The target was antibiotic biosynthesis monooxygenase, or possibly one domain of it: MIFIAVRFDVRPEHSDNWLTLVDDFTRATRNEPGNLFYDWSRSVDDPNKYTLLEAFADAEAGAAHVASEHFKAGMDTLAGAIAKTPEIIHVEVPGQGWSAMAELSPRP

The starting nanobody, numbered sequentially along its chain: EVQLVESGGGLVQAGESLRLSCAASGSLSIFFIMGWYRQPPGKQREGVAAITRKGSTKYAESVKGRFAISKANAKNTVYLQMNSLRPEDTAVYYCKVRGIYLQYWGQGTQVTVSS

Structure prediction before any mutation:
């Protein structure tokens, strides 16, 4: 899989509404056959910072994602709401999605 | 970050051949398209050839039948075989690769074709 972490600096006027603003893009991306996960998180230290964790099955899944209409619409929407160009970490790793942590389970 | 280094350019006579190489500092497997562009003297940069991860190719009309793009994944290298070169093929040739949210250009290699 191709695993990507993205850091977003969101303009303060959009930070509380960010998840609503990206909802259509998020839902459409999660419906792509090659999307394995697409997970938003908000920083506890800075309410204007969001992190996206995402994975695609392979490079062809990535090509379909960036060629999609929802990606183009998403880029237009995000361009109006971000304070700077997002930063990424991009890595190809073995596997398809998340694995269970062997050492930790919830108590009954 | 992936770095791209082109080599194999130079001065040749019309009708001769050259092979350009583009060596990547990392795996090509994360890129879904790789290609060659050129910038002729005093003109805009133009696409020359592209190859997909699965090996599908596309060429500019001006180079079809004369140029061939290929890749060697084990060597992280993209090639451009340029046959039957013409003076109008004179340009700086650039390698480009694209993956998910990623785009890299090489520094370019000069190709000069004399009559």
């Amino acid at each position: 899989m191709i695993f990507i972490a993205v850091r977003f600096d969101v303009r303060p006027e959009h930070s509380d509404n960010w998840l609503t603003l990206v909802d259509d893009f998020t839902r459409a991306t999660r419906n792509e056959p090659g999307n394995l996960f697409y997970d938003w998180s908000r920083s506890v230290d800075d309410p204007n910072k969001y992190t996206l964790l995402e994975a695609f099955a392979d490079a062809e899944a990535g090509a379909a994602h960036v060629a999609s209409e929802h990606f183009k619409a998403g880029m237009d929407t995000l361009a109006g709401a971000i304070a700077k160009t997002p930063e990424i970490i991009h890595v190809e790793v073995p596997g398809q999605g998340w694995s269970a942590m062997a050492e930790l389970s919830p108590r009954p | 970050e992936v770095q791209l280094v082109e080599s194999g350019g130079g001065l040749v006579q019309a009708g001769e051949s050259l092979r350009l190489s583009c060596a990547a500092s990392g795996s090509l497997s994360i890129f879904f398209i790789m290609g060659w562009y050129r910038q002729p003297p005093g003109k805009q940069r133009e696409g020359v050839a592209a190859i997909t991860r699965k090996g599908s190719t596309k060429y500019a009309e001006s180079v079809k039948g004369r140029f061939a793009i290929s890749k060697a994944n084990a060597k992280n290298t993209v090639y451009l075989q340029m046959n039957s070169l013409r003076p109008e093929d004179t340009a700086v040739y650039y390698c480009k690769v694209r993956g998910i949210y990623l785009q890299y250009w090489g520094q370019g290699t000069q190709v000069t074709v004399s009559s």

Every structure and effect described here came from computer prediction, and none was measured.

The first candidate swapped the binder's isoleucine 30 to tyrosine in CDR1, and predicted binding was reduced. Both side chains rested against the target's strand residues His90 and Glu92, so the larger ring found no new partner. The binder's Arg53 gained a contact with target Ala59, but the contacts did not explain the loss. The starting nanobody remained the working design.

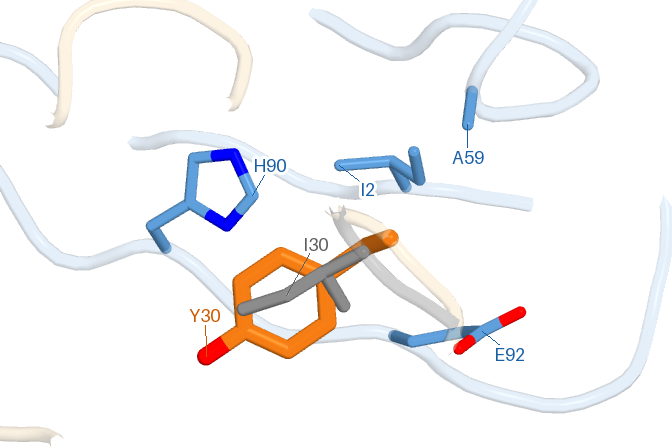
Isoleucine 30 to tyrosine near target His90 and Glu92, with the old side chain gray, the new one orange and target residues blue. Throughout, dashed lines are the polar contacts of just the one model drawn; the text follows the consensus of the predictions, so the two can differ.

Swapping arginine 53 to phenylalanine in CDR2 was predicted to diminish binding sharply. Arginine had formed a salt bridge with Glu60 on a target helix, which an uncharged ring cannot do. The variant could not be placed reliably on the target and was dropped.

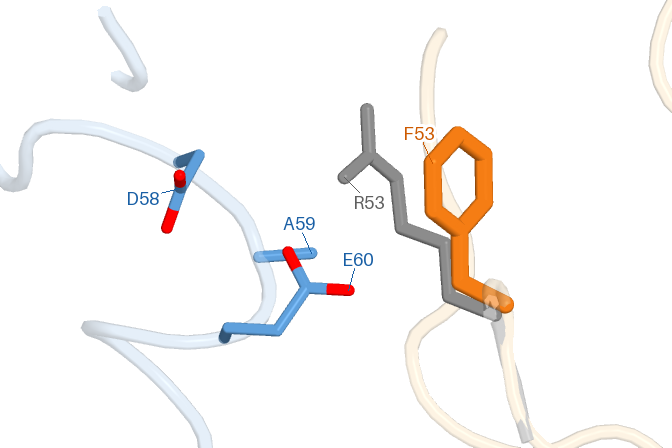
Arginine 53 to phenylalanine, laid onto the earlier pose, with target Asp58, Ala59 and Glu60.

With phenylalanine 31 to tyrosine in CDR1 and isoleucine 100 to proline in CDR3, the next candidate was expected to be a weaker binder. Phe31 had only grazed target Ala59, whereas Ile100 had nestled against target Ile2, Ile4, Phe56 and Gly62 and made a backbone hydrogen bond to His90. Proline restricts the backbone and lacks an amide hydrogen, making it a plausible cause, but the pose was uncertain and the swaps were not separated. Neither was kept.

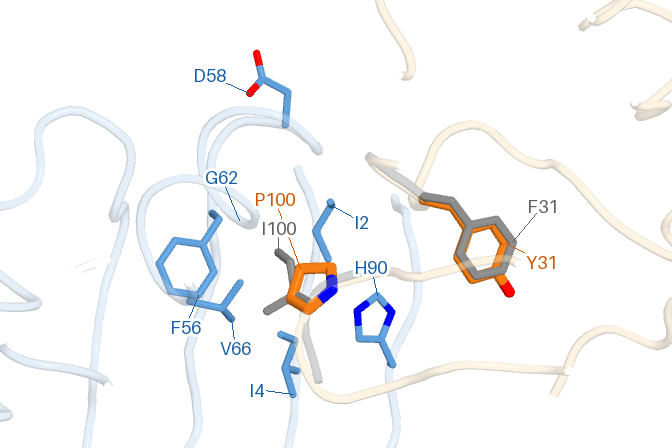
Isoleucine 100 to proline and phenylalanine 31 to tyrosine, with target Ile4, Phe56 and His90.

Arginine 53 to phenylalanine, paired with isoleucine 100 to valine, was predicted to boost binding. Phe53 gave up the salt bridge and leaned on target Ala59. The shorter Val100 lost target Ile2 but retained Ile4, Phe56, Gly62 and the backbone bond to His90, while the binder's Leu102 lost touch with target Ile88. Since Phe53 alone had fared badly, valine seemed to fit better in its company, although valine was never tested alone. Both swaps entered the working design.

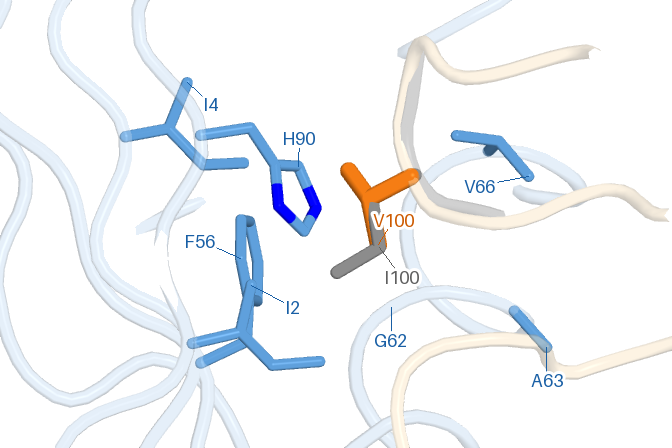
Isoleucine 100 to valine, with target Ile2, Ile4, Phe56 and Gly62.

Predicted binding fell steeply when phenylalanine 32 to asparagine was combined with valine 100 to isoleucine, and no dependable pose emerged. Phe32 in CDR1 had covered the target's helical Ala59, Gly62, Ala63 and Val66, a nonpolar surface poorly suited to an amide. The candidate also restored the unfavorable pairing of Phe53 with Ile100, so either swap could have been responsible. Both were discarded.

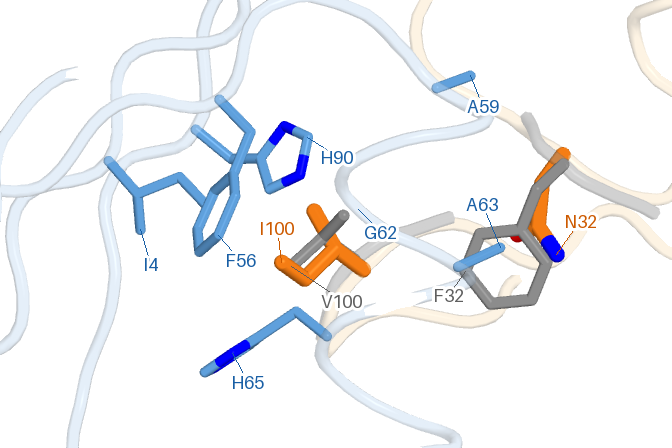
Valine 100 to isoleucine and phenylalanine 32 to asparagine, with target Phe56, Ala59 and Ala63.

Leucine 102 to isoleucine in CDR3 improved predicted binding. Either residue lay against target His90, so the contacts offered no explanation. Isoleucine branches closer to the backbone and may have steadied an extended stretch of the loop beside the target strand. The working design now carried Phe53, Val100 and Ile102.

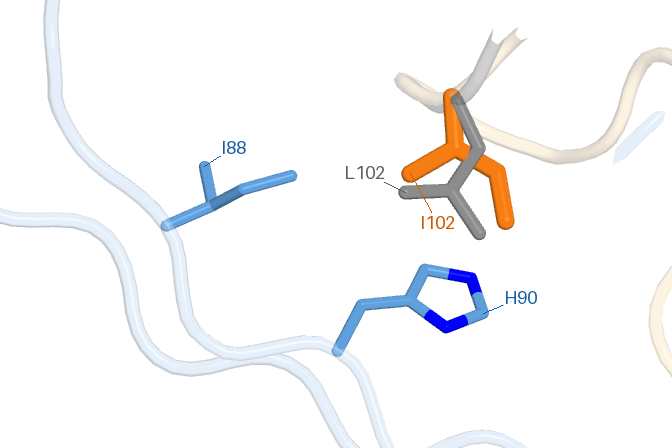
Leucine 102 to isoleucine, with target Ile88 and His90.

A candidate combining isoleucine 30 to serine with phenylalanine 32 to asparagine was expected to be a much weaker binder. Ser30 kept target Glu92 but lost His90, and Asn32 kept Ala59 and Ala63 but lost Gly62 and Val66. Together, these smaller polar residues probably left too much of the strand and helix uncovered. The pair was rejected.

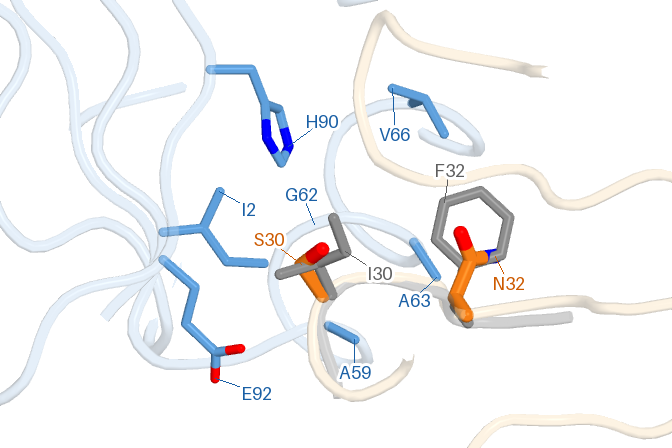
Phenylalanine 32 to asparagine and isoleucine 30 to serine, with target Gly62, Val66, His90 and Glu92.

Phenylalanine 31 to leucine also reduced predicted binding greatly. Both residues merely brushed target Ala59, which did not account for so large a change. The ring may have supported the shape of CDR1 itself, and it stayed in the working design.

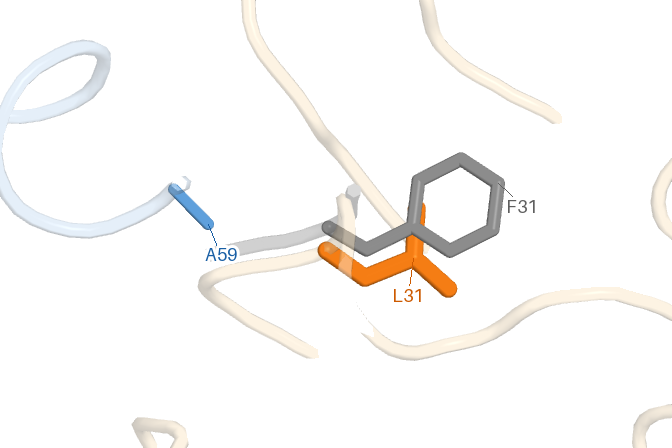
Phenylalanine 31 to leucine, with target Ala59.

After the swap of serine 27 to arginine in CDR1, predicted binding was essentially unchanged. A glancing contact with target Glu92 became a salt bridge. Exposed charge pairs compete with water and often yield little, which may have applied here. The swap was not adopted.

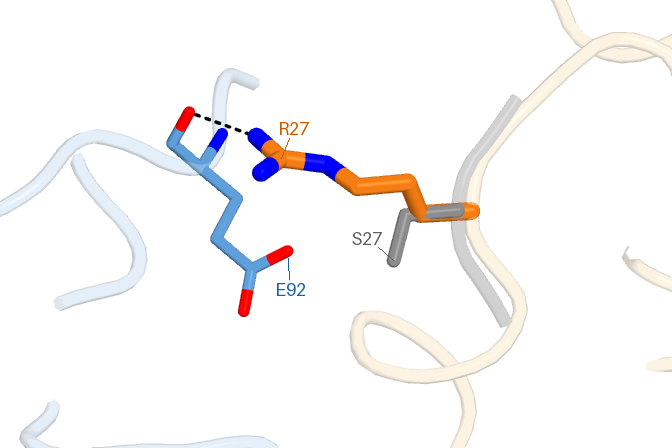
Serine 27 to arginine, with target Glu92.

Valine 100 to threonine together with tyrosine 101 to leucine was predicted to diminish binding severely, leaving the pose unresolved. Tyr101 in CDR3 had reached target Ile4, Glu54, His65, Val66 and Phe71, hydrogen bonding to Glu54 and His65. Leucine could not supply those side-chain bonds, and threonine brought a hydroxyl to a largely nonpolar site. Either might have hurt, and neither was retained.

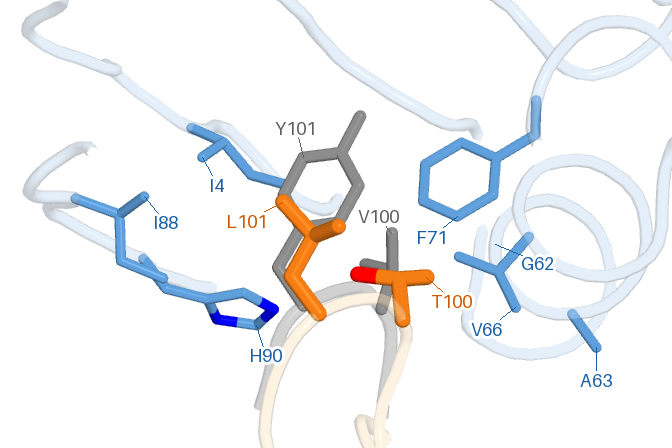
Tyrosine 101 to leucine and valine 100 to threonine, laid onto the earlier pose, with target Ile4, Val66 and Phe71.

Tyrosine 101 to serine with isoleucine 102 to leucine gave a far weaker predicted binder, again without a trustworthy pose. Serine has a hydroxyl but is presumably too short to span tyrosine's pocket between the target's strands and helices. The other swap undid the earlier gain beside target His90, so serine's share was unclear. The working design stood.

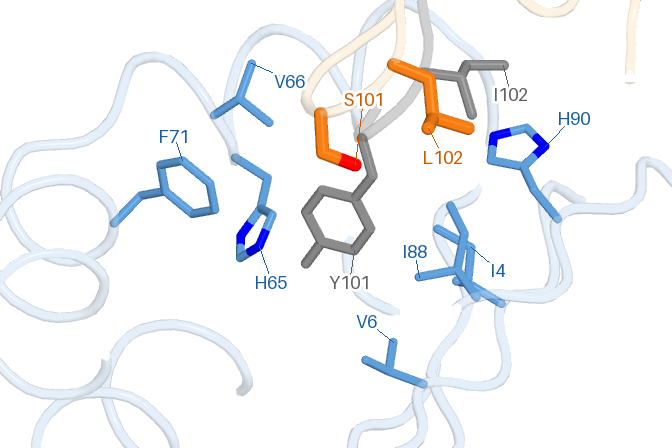
Tyrosine 101 to serine and isoleucine 102 to leucine, laid onto the earlier pose, with target His65, Phe71 and His90.

Serine 29 to histidine in CDR1 cut predicted binding sharply. Serine had hydrogen bonded to target Glu92, while histidine lay against His90 and bonded to its side chain and backbone. The binder's Leu28 gained a backbone bond with Glu92, and Ile30 moved from His90 to Ile2 and Ala59. Meanwhile Val100 lost its backbone bond to His90, suggesting that the new CDR1 contacts came at the expense of CDR3. Histidine was not kept.

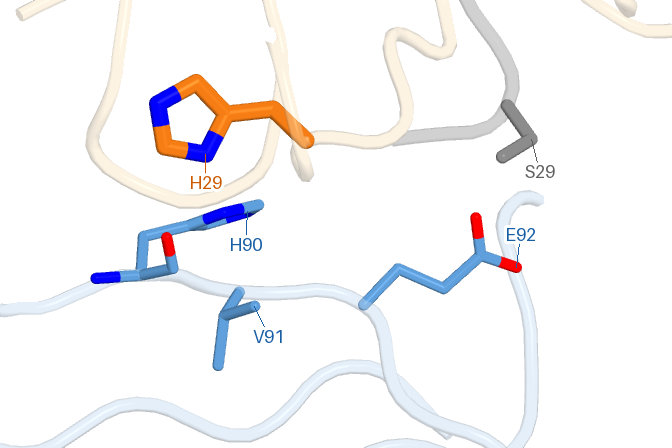
Serine 29 to histidine, with the old binder laid onto the new pose, beside target His90, Val91 and Glu92.

Serine 29 to arginine left predicted binding about the same. Arginine rested on target Glu92 without serine's hydrogen bond, and the binder's Phe53 picked up target Asp58. Serine's bond thus appeared dispensable, pointing to the rearrangement around His90 as the likelier problem with histidine. The working design kept its serine.

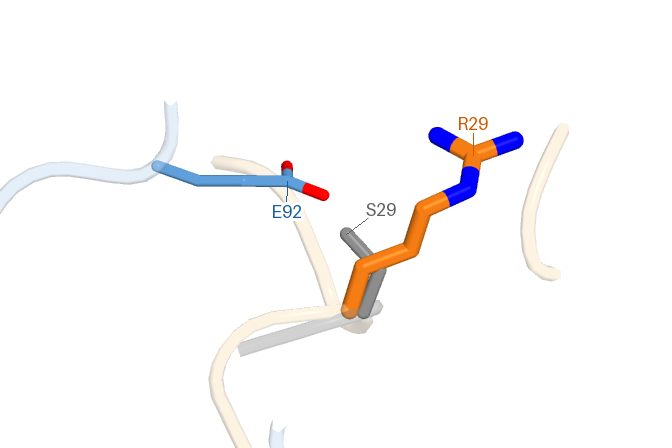
Serine 29 to arginine, with target Glu92.

Predicted binding was greatly reduced by phenylalanine 53 to threonine combined with valine 100 to tyrosine. Threonine removed the ring that had met target Ala59, and tyrosine may have been too bulky for the space among target Ile4, Phe56 and Gly62. With no credible pose and the swaps unseparated, the cause stayed open. Both were set aside.

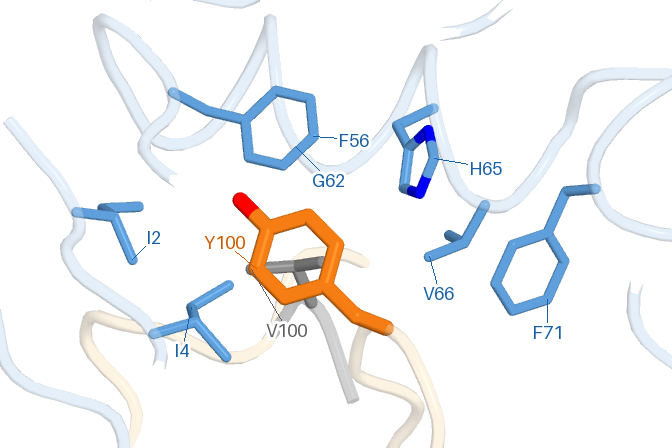
Valine 100 to tyrosine, with target Ile4, Phe56 and Gly62.

Tyrosine 101 to tryptophan, on its own, was predicted to diminish binding drastically. The variant found no convincing placement and was dropped. Tryptophan is larger and lacks the hydroxyl, so aromatic character alone seemed insufficient for the pocket where tyrosine bonded to target Glu54 and His65.

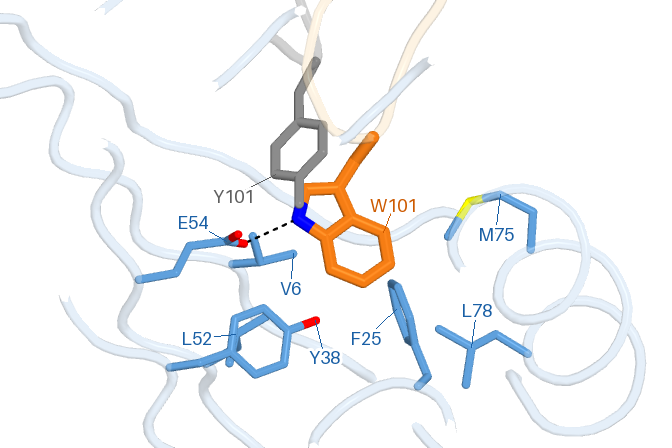
Tyrosine 101 to tryptophan, with target residues including Val6, Tyr38, Leu52 and Glu54.

Serine 29 to methionine with tyrosine 101 to valine was expected to make a much weaker binder, and its pose was likewise uncertain. Methionine gave up the hydroxyl that met target Glu92, and valine lacked tyrosine's reach and polar tip. Earlier results made position 101 the likelier cause, though this candidate could not establish that. Neither swap was carried forward.

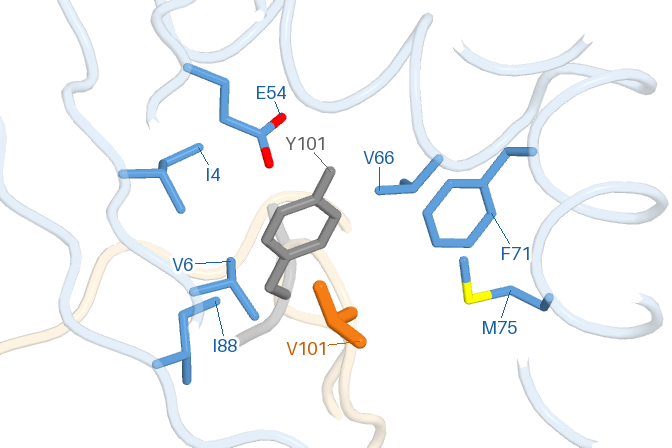
Tyrosine 101 to valine, with target Ile4, Glu54, Val66 and Phe71.

The best design overall combined arginine 53 to phenylalanine, isoleucine 100 to valine and leucine 102 to isoleucine. Its predicted binding was greatly improved over the start, with moderate confidence in the modelled interface.

Its sequence was: EVQLVESGGGLVQAGESLRLSCAASGSLSIFFIMGWYRQPPGKQREGVAAITFKGSTKYAESVKGRFAISKANAKNTVYLQMNSLRPEDTAVYYCKVRGVYIQYWGQGTQVTVSS

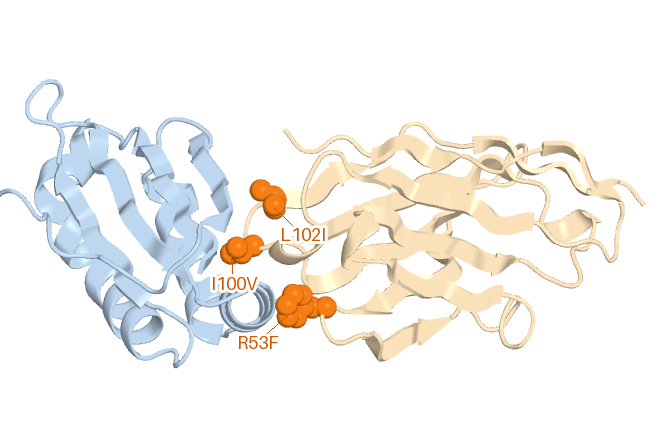
The final complex, with the target pale blue, the binder pale orange and side chains that differ from the start as orange spheres.

The predictions favored a binder whose CDR3 fitted between the target's strands and helices. That meant Tyr101, offering a ring to target Ile4, Val66 and Phe71 and hydrogen bonds to Glu54 and His65. Beside it they favored a compact, nonpolar Val100 against target Ile4, Phe56 and Gly62, with its backbone bonded to His90, and the branched Ile102 against that same histidine.

In CDR1, the preferred side chains were hydrophobic: Ile30 over the target strand, Phe32 over the helix, and Phe31 despite its slight contact. In CDR2, Phe53 beside target Ala59 was favored only in combination with Val100, and the neighboring Lys54 formed a salt bridge with target Glu60 in the final design. Arginine near target Glu92 brought no predicted benefit. The predictions argued against replacing Tyr101 or Phe31, putting tyrosine at position 30, making positions 30 and 32 both small and polar, and adding CDR1 contacts that displaced the CDR3 backbone from target His90.